Editing a minibinder against a Sphingomonadales response regulator

The target is a response regulator receiver domain-containing protein from Sphingomonadales.

Target sequence: MTARILIIDDDVILAGLLQLTLELEGFEVDTAADGDEGLALVRQKPFDLILLDLVMPRMDGIKFLRLLNEGDAKRPPVMIVSSATGTELTEQHRAMGVVDIARKPVEPAMLVERARAALATGAAV

Starting binder: RRRRSASSRSVRRRLRRLRRELSPDDREQLQSYPPESIEYFFDAAEALLDDDDSDDDIIEVLLDVIELFAEYHGDPEFKERYERLARRFKRR

Predicted complex (target, then binder):
């Protein structure tokens, strides 16, 4: 069974690099350019992990988290990928399923290690 | 043996579109990408080219990424390395 990861980021270069990195390690990956597209994909198929960018011109990442938590009883773990210095994991983030924050630019080996760790928090089922 | 990677076609299409519309921010990100990360893509392409059973679609995506770094990162050695890998791939 291959784990499926969703990347939500409007930075198409970074999303492509993250997608390639994870696919080289055997994951299945889909991408979305904003929160609305991300929600549509979540409704179409199950994901085991979501990589979510909060650094966007709009509040799409926060809106995505709210809507994800309003609709489903079960949701995948979320890893935030952010370029903002000092972004810290809050209790509100944890309540919405956020398990990690990774800084941009993302080193491939670190991304893979963190993705595996995040997947492990969801694989207890 | 022919295997389709559904996501490799999507990544390639997005990379081609980005190359046409690269912003100053995109260029800066490519120029500042960690050297270990760039080396990862070169090493991956070499490993897959050494494996006759590897998926050509994945190698093509890697080469597209490497070409992007060779064009915009600014290190002339990347361009030479890219060209060597591209020649190896063409001979498959």
């Amino acid at each position: 069974m291959t784990a499926r990861i969703l990347i939500i980021d409007d930075d198409v270069i970074l999303a492509g690099l993250l997608q390639l990195t994870l696919e080289l390690e055997g994951f299945e990956v889909d991408t979305a350019a904003d929160g609305d597209e991300g929600l549509a994909l979540v409704r179409q198929k199950p994901f085991d992990l979501i990589l979510l960018d909060l650094v966007m011109p709009r509040m799409d990442g926060i809106k995505f988290l709210r809507l994800l938590n309003e609709g489903d009883a079960k949701r995948p773990p979320v890893m935030i990928v952010s370029s903002a210095t000092g972004t810290e994991l809050t209790e509100q983030h944890r309540a919405m399923g956020v398990v990690d924050i990774a800084r941009k630019p993302v080193e491939p080996a670190m991304l893979v290690e963190r993705a595996r760790a995040a997947l492990a928090t969801g694989a207890a089922v | 043996r022919r295997r389709r990677s559904a996501s490799s076609r999507s990544v390639r299409r997005r990379l081609r579109r980005l190359r046409r519309e690269l912003s100053p921010d995109d260029r800066e990100q490519l120029q500042s990408y960690p050297p270990e990360s760039i080396e990862y893509f070169f090493d991956a392409a070499e490993a897959l080219l050494d494996d006759d059973d590897s998926d050509d679609d994945i190698i093509e995506v890697l080469l597209d990424v490497i070409e992007l770094f060779a064009e915009y990162h600014g290190d002339p050695e990347f361009k030479e390395r890219y060209e060597r890998l591209a020649r190896r791939f063409k001979r498959r």

All structures and binding outcomes here are computed, not measured.

1. Q: Should L62A be considered a gain-of-binding mutant? A: Yes, it is predicted to gain binding. In binder helix 4, Leu62 packs against target Leu20 and Leu24, whereas alanine reaches only Leu20. The binder shifts and helix 1 makes new hydrogen bonds, so the smaller side chain may allow a better seating. This becomes the current lead.

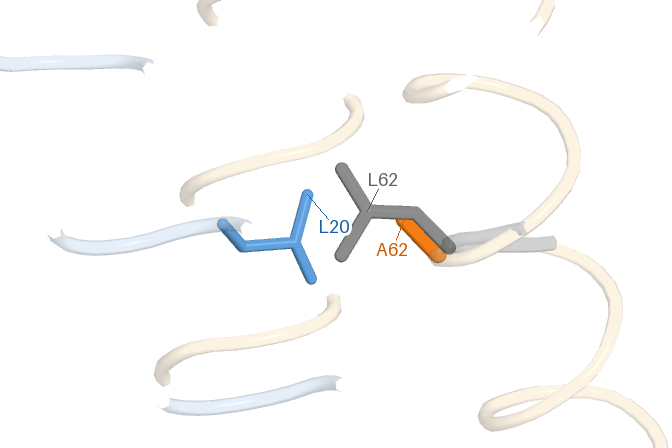
L62A beside target Leu20, with the old side chain gray, the new one orange and target residues blue. Dashes in these pictures mark polar contacts in a single prediction; only those that persist from model to model count as bonds in the text.

2. Q: True or false: compared with the current lead, L15F changes binding very little. A: False; predicted binding deteriorates sharply. Leu15, in binder helix 1, rests on target Val12. The mutant has no reliable placement, perhaps because this version of the binder cannot accommodate the ring.

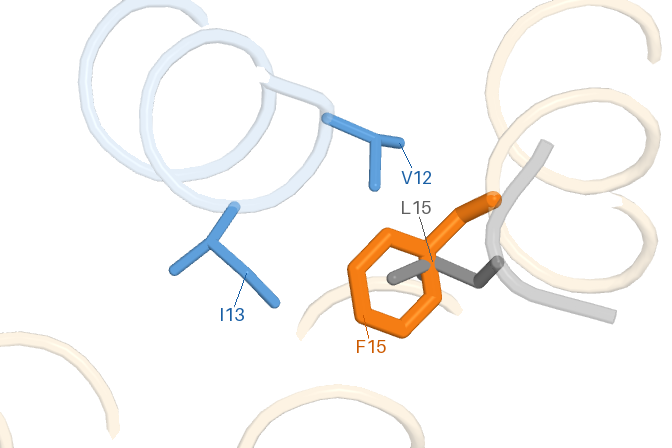
L15F with target Val12 and Ile13.

3. Q: What's the verdict on R3S, S7H and Y33K? A: Unfavourable, with much weaker predicted binding. In helix 1, binder Arg3 has no steady partner and Ser7 touches target Asp30, while loop residue Tyr33 covers target Ile13. Lysine may cover that hydrophobic spot poorly, but no dependable pose emerges to check this.

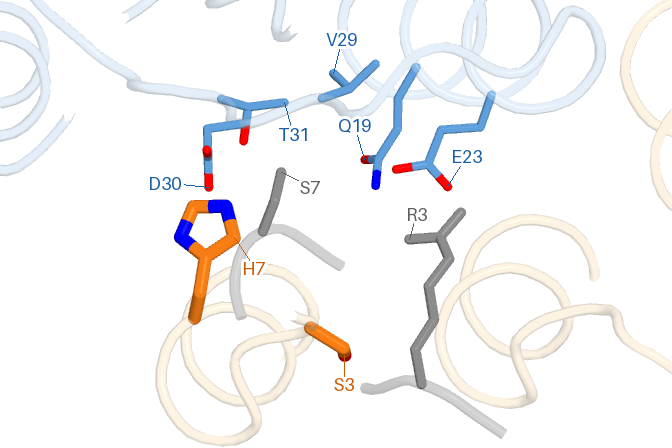
S7H and R3S near target Gln19, Glu23 and Asp30.

4. Q: Is binding lost with S7R, V11L and S37I? A: No, it is predicted to be gained. Binder Arg7 forms a salt bridge to target Glu23 and lies along Glu28, Val29 and Asp30, a plausible match for that acidic stretch. Position 11 trades target Thr31 for Val12, Ala15 and Gln19. Binder Ile37, in helix 3, loses serine's faint contacts. All three edits carry forward, their separate contributions unknown.

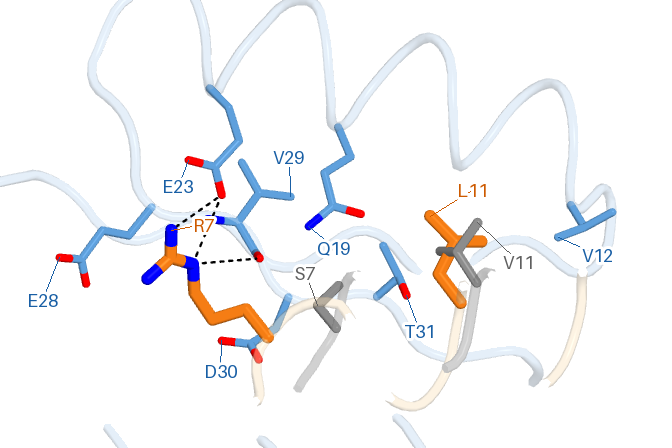
S7R and V11L with target Val12, Gln19, Glu23 and Asp30.

5. Q: Can I order R7E, L11N and Y40V without worrying about losing binding? A: No, predicted binding drops steeply. Binder Glu7 swaps the bridge to target Glu23 for one to Lys45, but sits near the like-charged Asp30. Polar Asn11 only grazes the target, and Val40, in helix 3, loses tyrosine's hydrogen bond to target Thr21. Any of these could contribute.

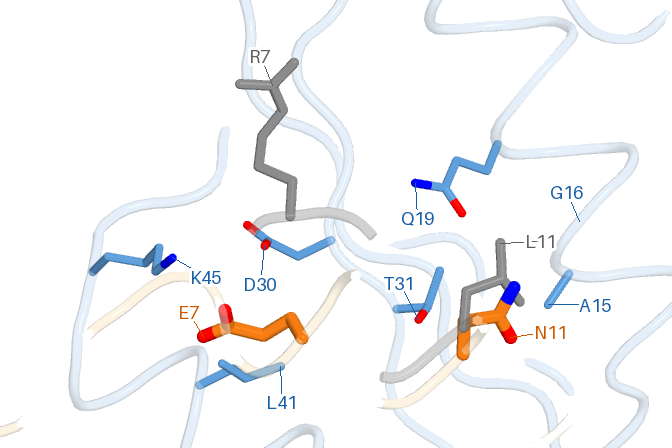
R7E and L11N with target Gln19, Asp30 and Lys45.

6. Q: True or false: relative to the current lead, L48I would favor binding. A: False; it is predicted to disfavor binding. This helix 3 position keeps target Leu24 and adds Leu20, while binder Arg7 loses its packing on target Glu28 and binder Val65 leaves target Ile13. Isoleucine branches closer to the backbone, which may disturb the wider fit.

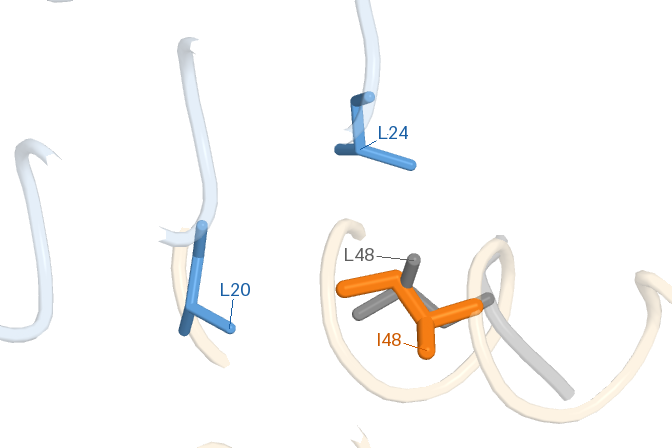
L48I with target Leu20 and Leu24.

7. Q: Should A47D be considered a gain-of-binding mutant? A: No, it loses binding in the prediction. Binder Ala47, in helix 3, just brushes target Leu24, and aspartate makes no lasting contact. So small a change explains little, though a charge may be unwelcome beside leucine.

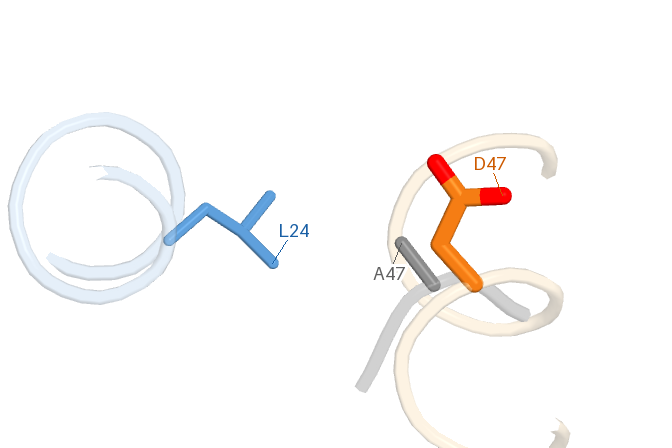
A47D near target Leu24.

8. Q: True or false: compared with the current lead, L15F, D26Q and A86L change binding very little. A: False; predicted binding improves. The binder shifts, and position 15 moves from target Val12 to Gly16 and Leu17, where glycine's lack of a side chain may make room for a ring. Binder Gln26, in helix 2, gains contact with target Ile13, while Leu86, in helix 5, stays off the interface. All three are kept. L15F fared badly in mutant 2, so its effect apparently depends on the surrounding edits.

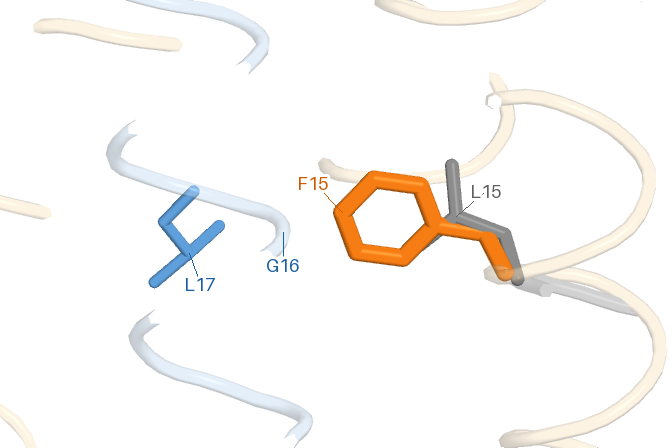
L15F with target Gly16 and Leu17.

9. Q: What's the verdict on R14G, I58K and F69M? A: Unfavourable, with far weaker binding expected. Binder Gly14, in helix 1, cannot make arginine's hydrogen bond to target Thr31. In helix 4, Lys58 keeps target Leu24 but loses Leu20, and Met69 gives up phenylalanine's contact with target Leu17. Glycine may also loosen its helix.

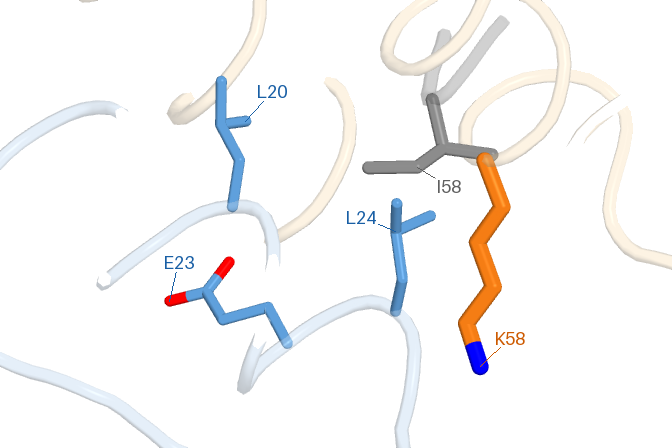
I58K with target Leu20, Glu23 and Leu24.

10. Q: Is binding lost with R14Y, F41W and F69V? A: Yes, predicted binding declines heavily. In the current lead, Arg14 bonds to target Thr31, Phe69 touches target Leu17, and Phe41, in helix 3, packs against target Leu17, Leu20 and Pro108. Tryptophan could be too bulky and valine too short, but the mutant's placement is too uncertain to tell.

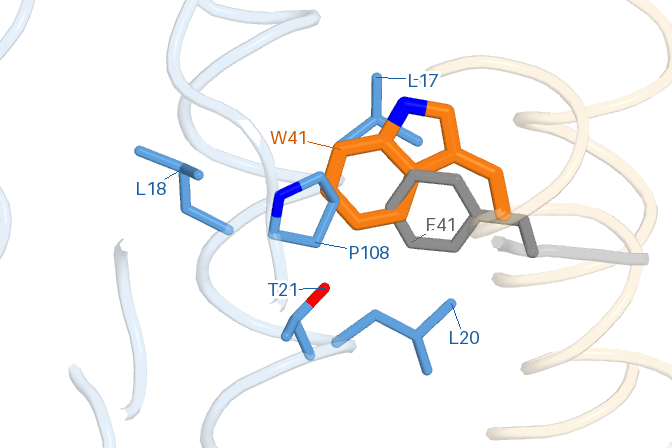
F41W with target Leu17, Leu20 and Pro108.

11. Q: Can I order R1S, S8H and L18V without worrying about losing binding? A: Yes, the prediction says binding should improve. In helix 1, binder His8 reaches target Glu23 with a hydrogen bond that Ser8 lacks, and Val18 retains leucine's contact with target Ile13. Position 1 stays unengaged. Binder Arg14 also gains a bond to the backbone of target Val12, though binder Arg7 loses its bridge to target Asp30. The three edits join the current lead as a set.

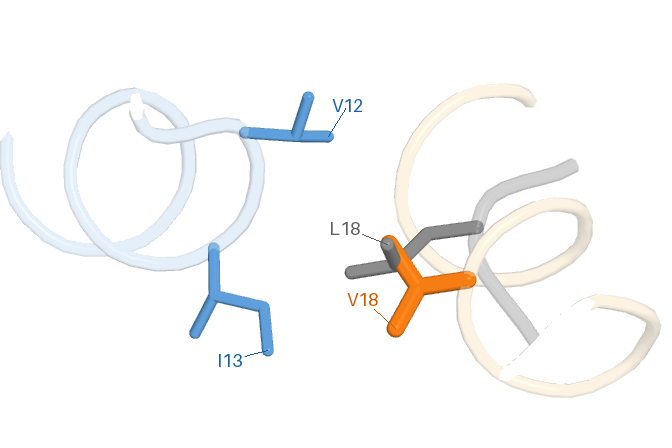
L18V with target Val12 and Ile13.

12. Q: True or false: relative to the current lead, L11F, I58K and F69L would favor binding. A: False; they are predicted to disfavor it strongly. Binder position 11 keeps target Gly16 but exchanges Gln19 and Leu20 for Val12. Lys58 leaves target Leu20 and Leu24, and Leu69 scarcely reaches target Leu17. Thinner coverage of these leucines is a likely cause.

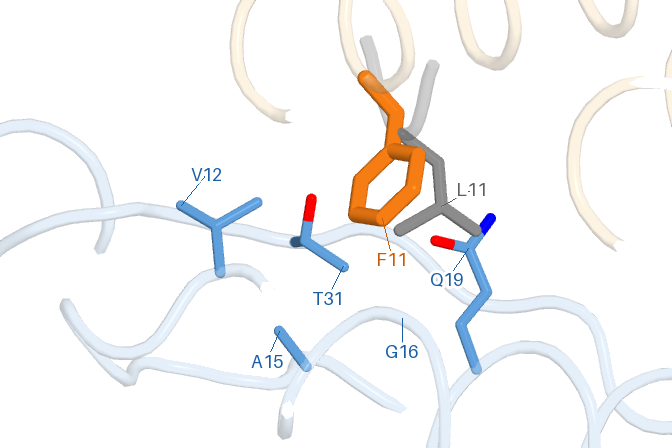
L11F with target Val12, Gly16 and Gln19.

13. Q: Should R14L, V18M and A62K be considered a gain-of-binding set? A: No, a large loss is predicted, with no trustworthy pose. Binder Leu14 cannot supply arginine's hydrogen bonds to target Val12 and Thr31. Met18 lengthens the side chain at target Ile13, and Lys62 adds bulk and charge where alanine skims target Leu20. Their effects cannot be separated.

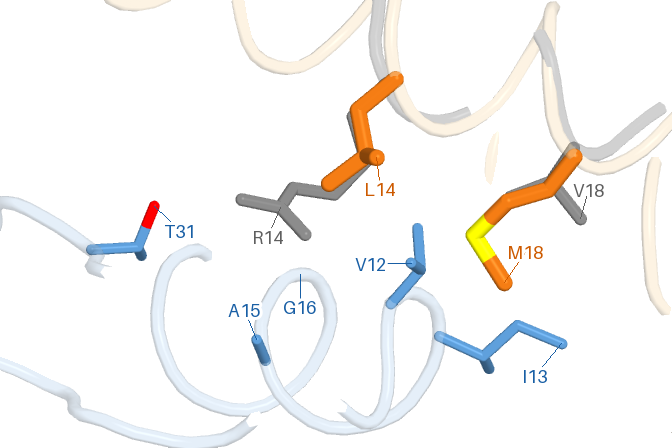
R14L and V18M near target Val12, Ile13 and Thr31.

14. Q: True or false: compared with the current lead, V18R changes binding very little. A: False; modelled binding deteriorates greatly. Binder position 18 leaves target Ile13 to touch Val12 and hydrogen-bond to Thr31, while binder Arg14 loses its bond to the target's Val12 backbone. The two arginines may compete for one site.

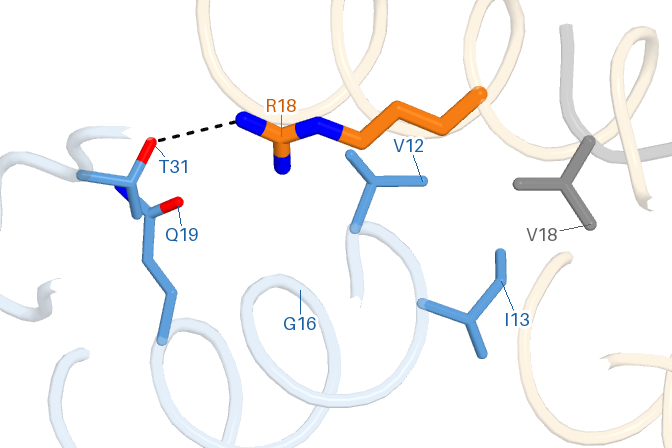
V18R with target Val12, Ile13 and Thr31.

15. Q: What's the verdict on R14M, L30Y and F41Y? A: Unfavourable, with weaker predicted binding. Binder Met14 still touches target Val12 but loses arginine's hydrogen bonds. Tyr30, in helix 2, stays on target Ile13. Binder Tyr41 keeps phenylalanine's packing and adds bonds to target Thr21 and the Leu17 backbone, which may not offset the loss at position 14.

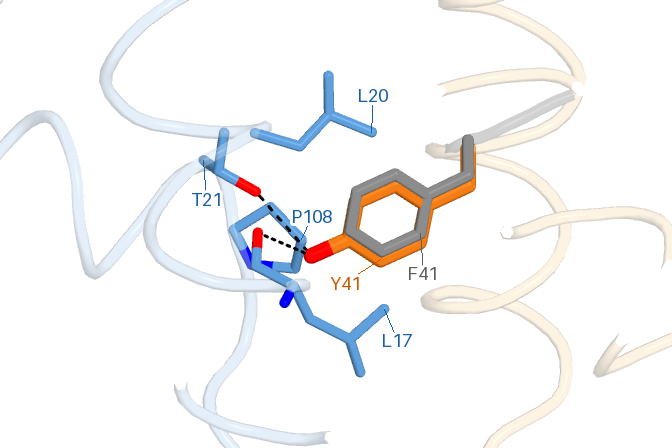
F41Y with target Leu17, Leu20, Thr21 and Pro108.

16. Q: Is binding lost with F15L? A: Yes, computed binding falls a long way. The binder shifts, position 15 returns from target Gly16 and Leu17 to Val12, and binder Leu11 loses target Gly16 and Leu20. This single reversal shows that Phe15 matters in the current lead, probably by holding helix 1 in place.

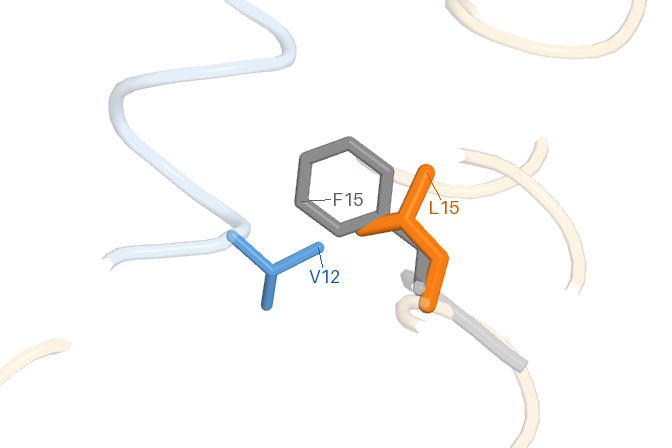
F15L beside target Val12.

17. Q: Can I order V18L, V61I and F69R without worrying about losing binding? A: No, expect a large drop. Binder Leu18 leaves target Ile13 and only brushes Val12. Ile61, in helix 4, stays on target Leu20, but Arg69 loses target Leu17. Binder Gln29 and Leu30 also leave target Ile13, suggesting a broad loss of hydrophobic packing.

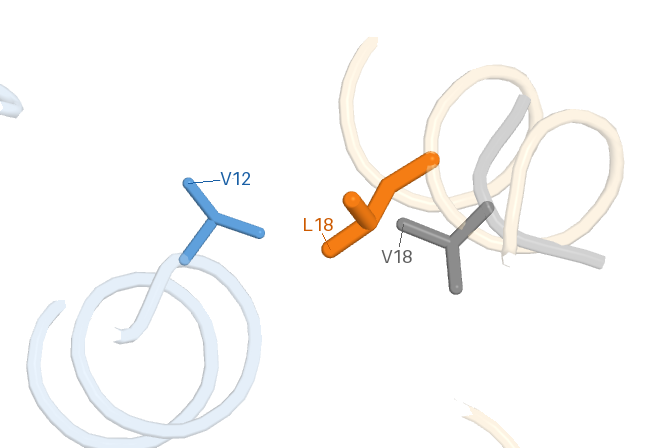
V18L near target Val12.

18. Q: True or false: relative to the current lead, L30T, Y40N and L48I would favor binding. A: False; predicted binding is much weaker. Binder Thr30 hardly reaches target Ile13, Asn40 keeps target Pro108 but loses Thr21, and Ile48 stays on target Leu24. The smaller polar residues probably cover less surface, and L48I was already unfavourable alone.

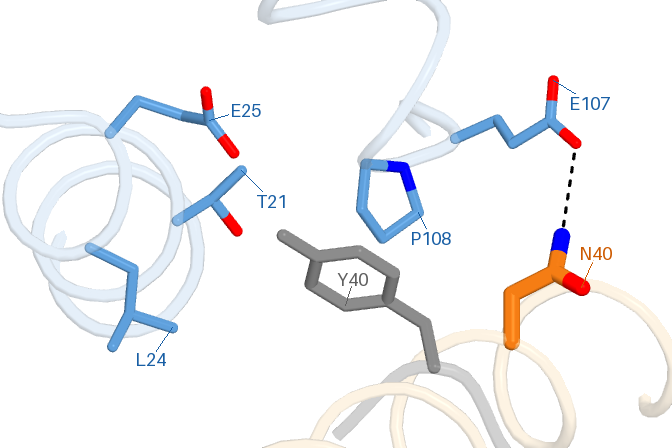
Y40N with target Thr21, Leu24 and Pro108.

The best design overall is mutant 11, which combines the edits of mutants 1, 4, 8 and 11. It has a confidently modelled interface and far better predicted binding than the start.

Final binder: SRRRSARHRSLRRRFRRVRRELSPDQREQLQSYPPEIIEYFFDAAEALLDDDDSDDDIIEVALDVIELFAEYHGDPEFKERYERLLRRFKRR

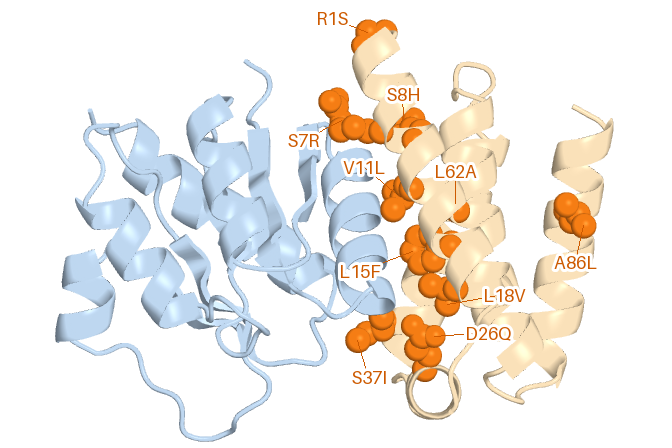
The final complex, with the target pale blue, the binder pale orange and side chains that differ from the start as orange spheres.

The predictions favor hydrophobic cover for the target's Ile13, Leu17, Leu20 and Leu24. Binder Val18 and Leu30 serve Ile13, the rings of Phe15, Tyr33, Phe41 and Phe69 meet Leu17, and Leu11, Leu48, Ile58, Val61 and Val65 cover Leu20 or Leu24. Binder Ile37 and Tyr40 extend the contact to target Pro108. Shape matters too: the models prefer alanine over leucine at binder position 62, leucine over isoleucine at 48, and phenylalanine at 15 once the other edits are present.

At the polar edge, they favor binder Arg7 against target Glu23 and Glu28, His8 bonding to Glu23, and Arg14 bonding to target Thr31 and the Val12 backbone. They argue against arginine at binder position 18 and aspartate at 47. Every mutant that replaces binder Arg14, Tyr40, Ile58 or Phe69 also has weaker predicted binding, though always alongside other edits, so those warnings are less certain.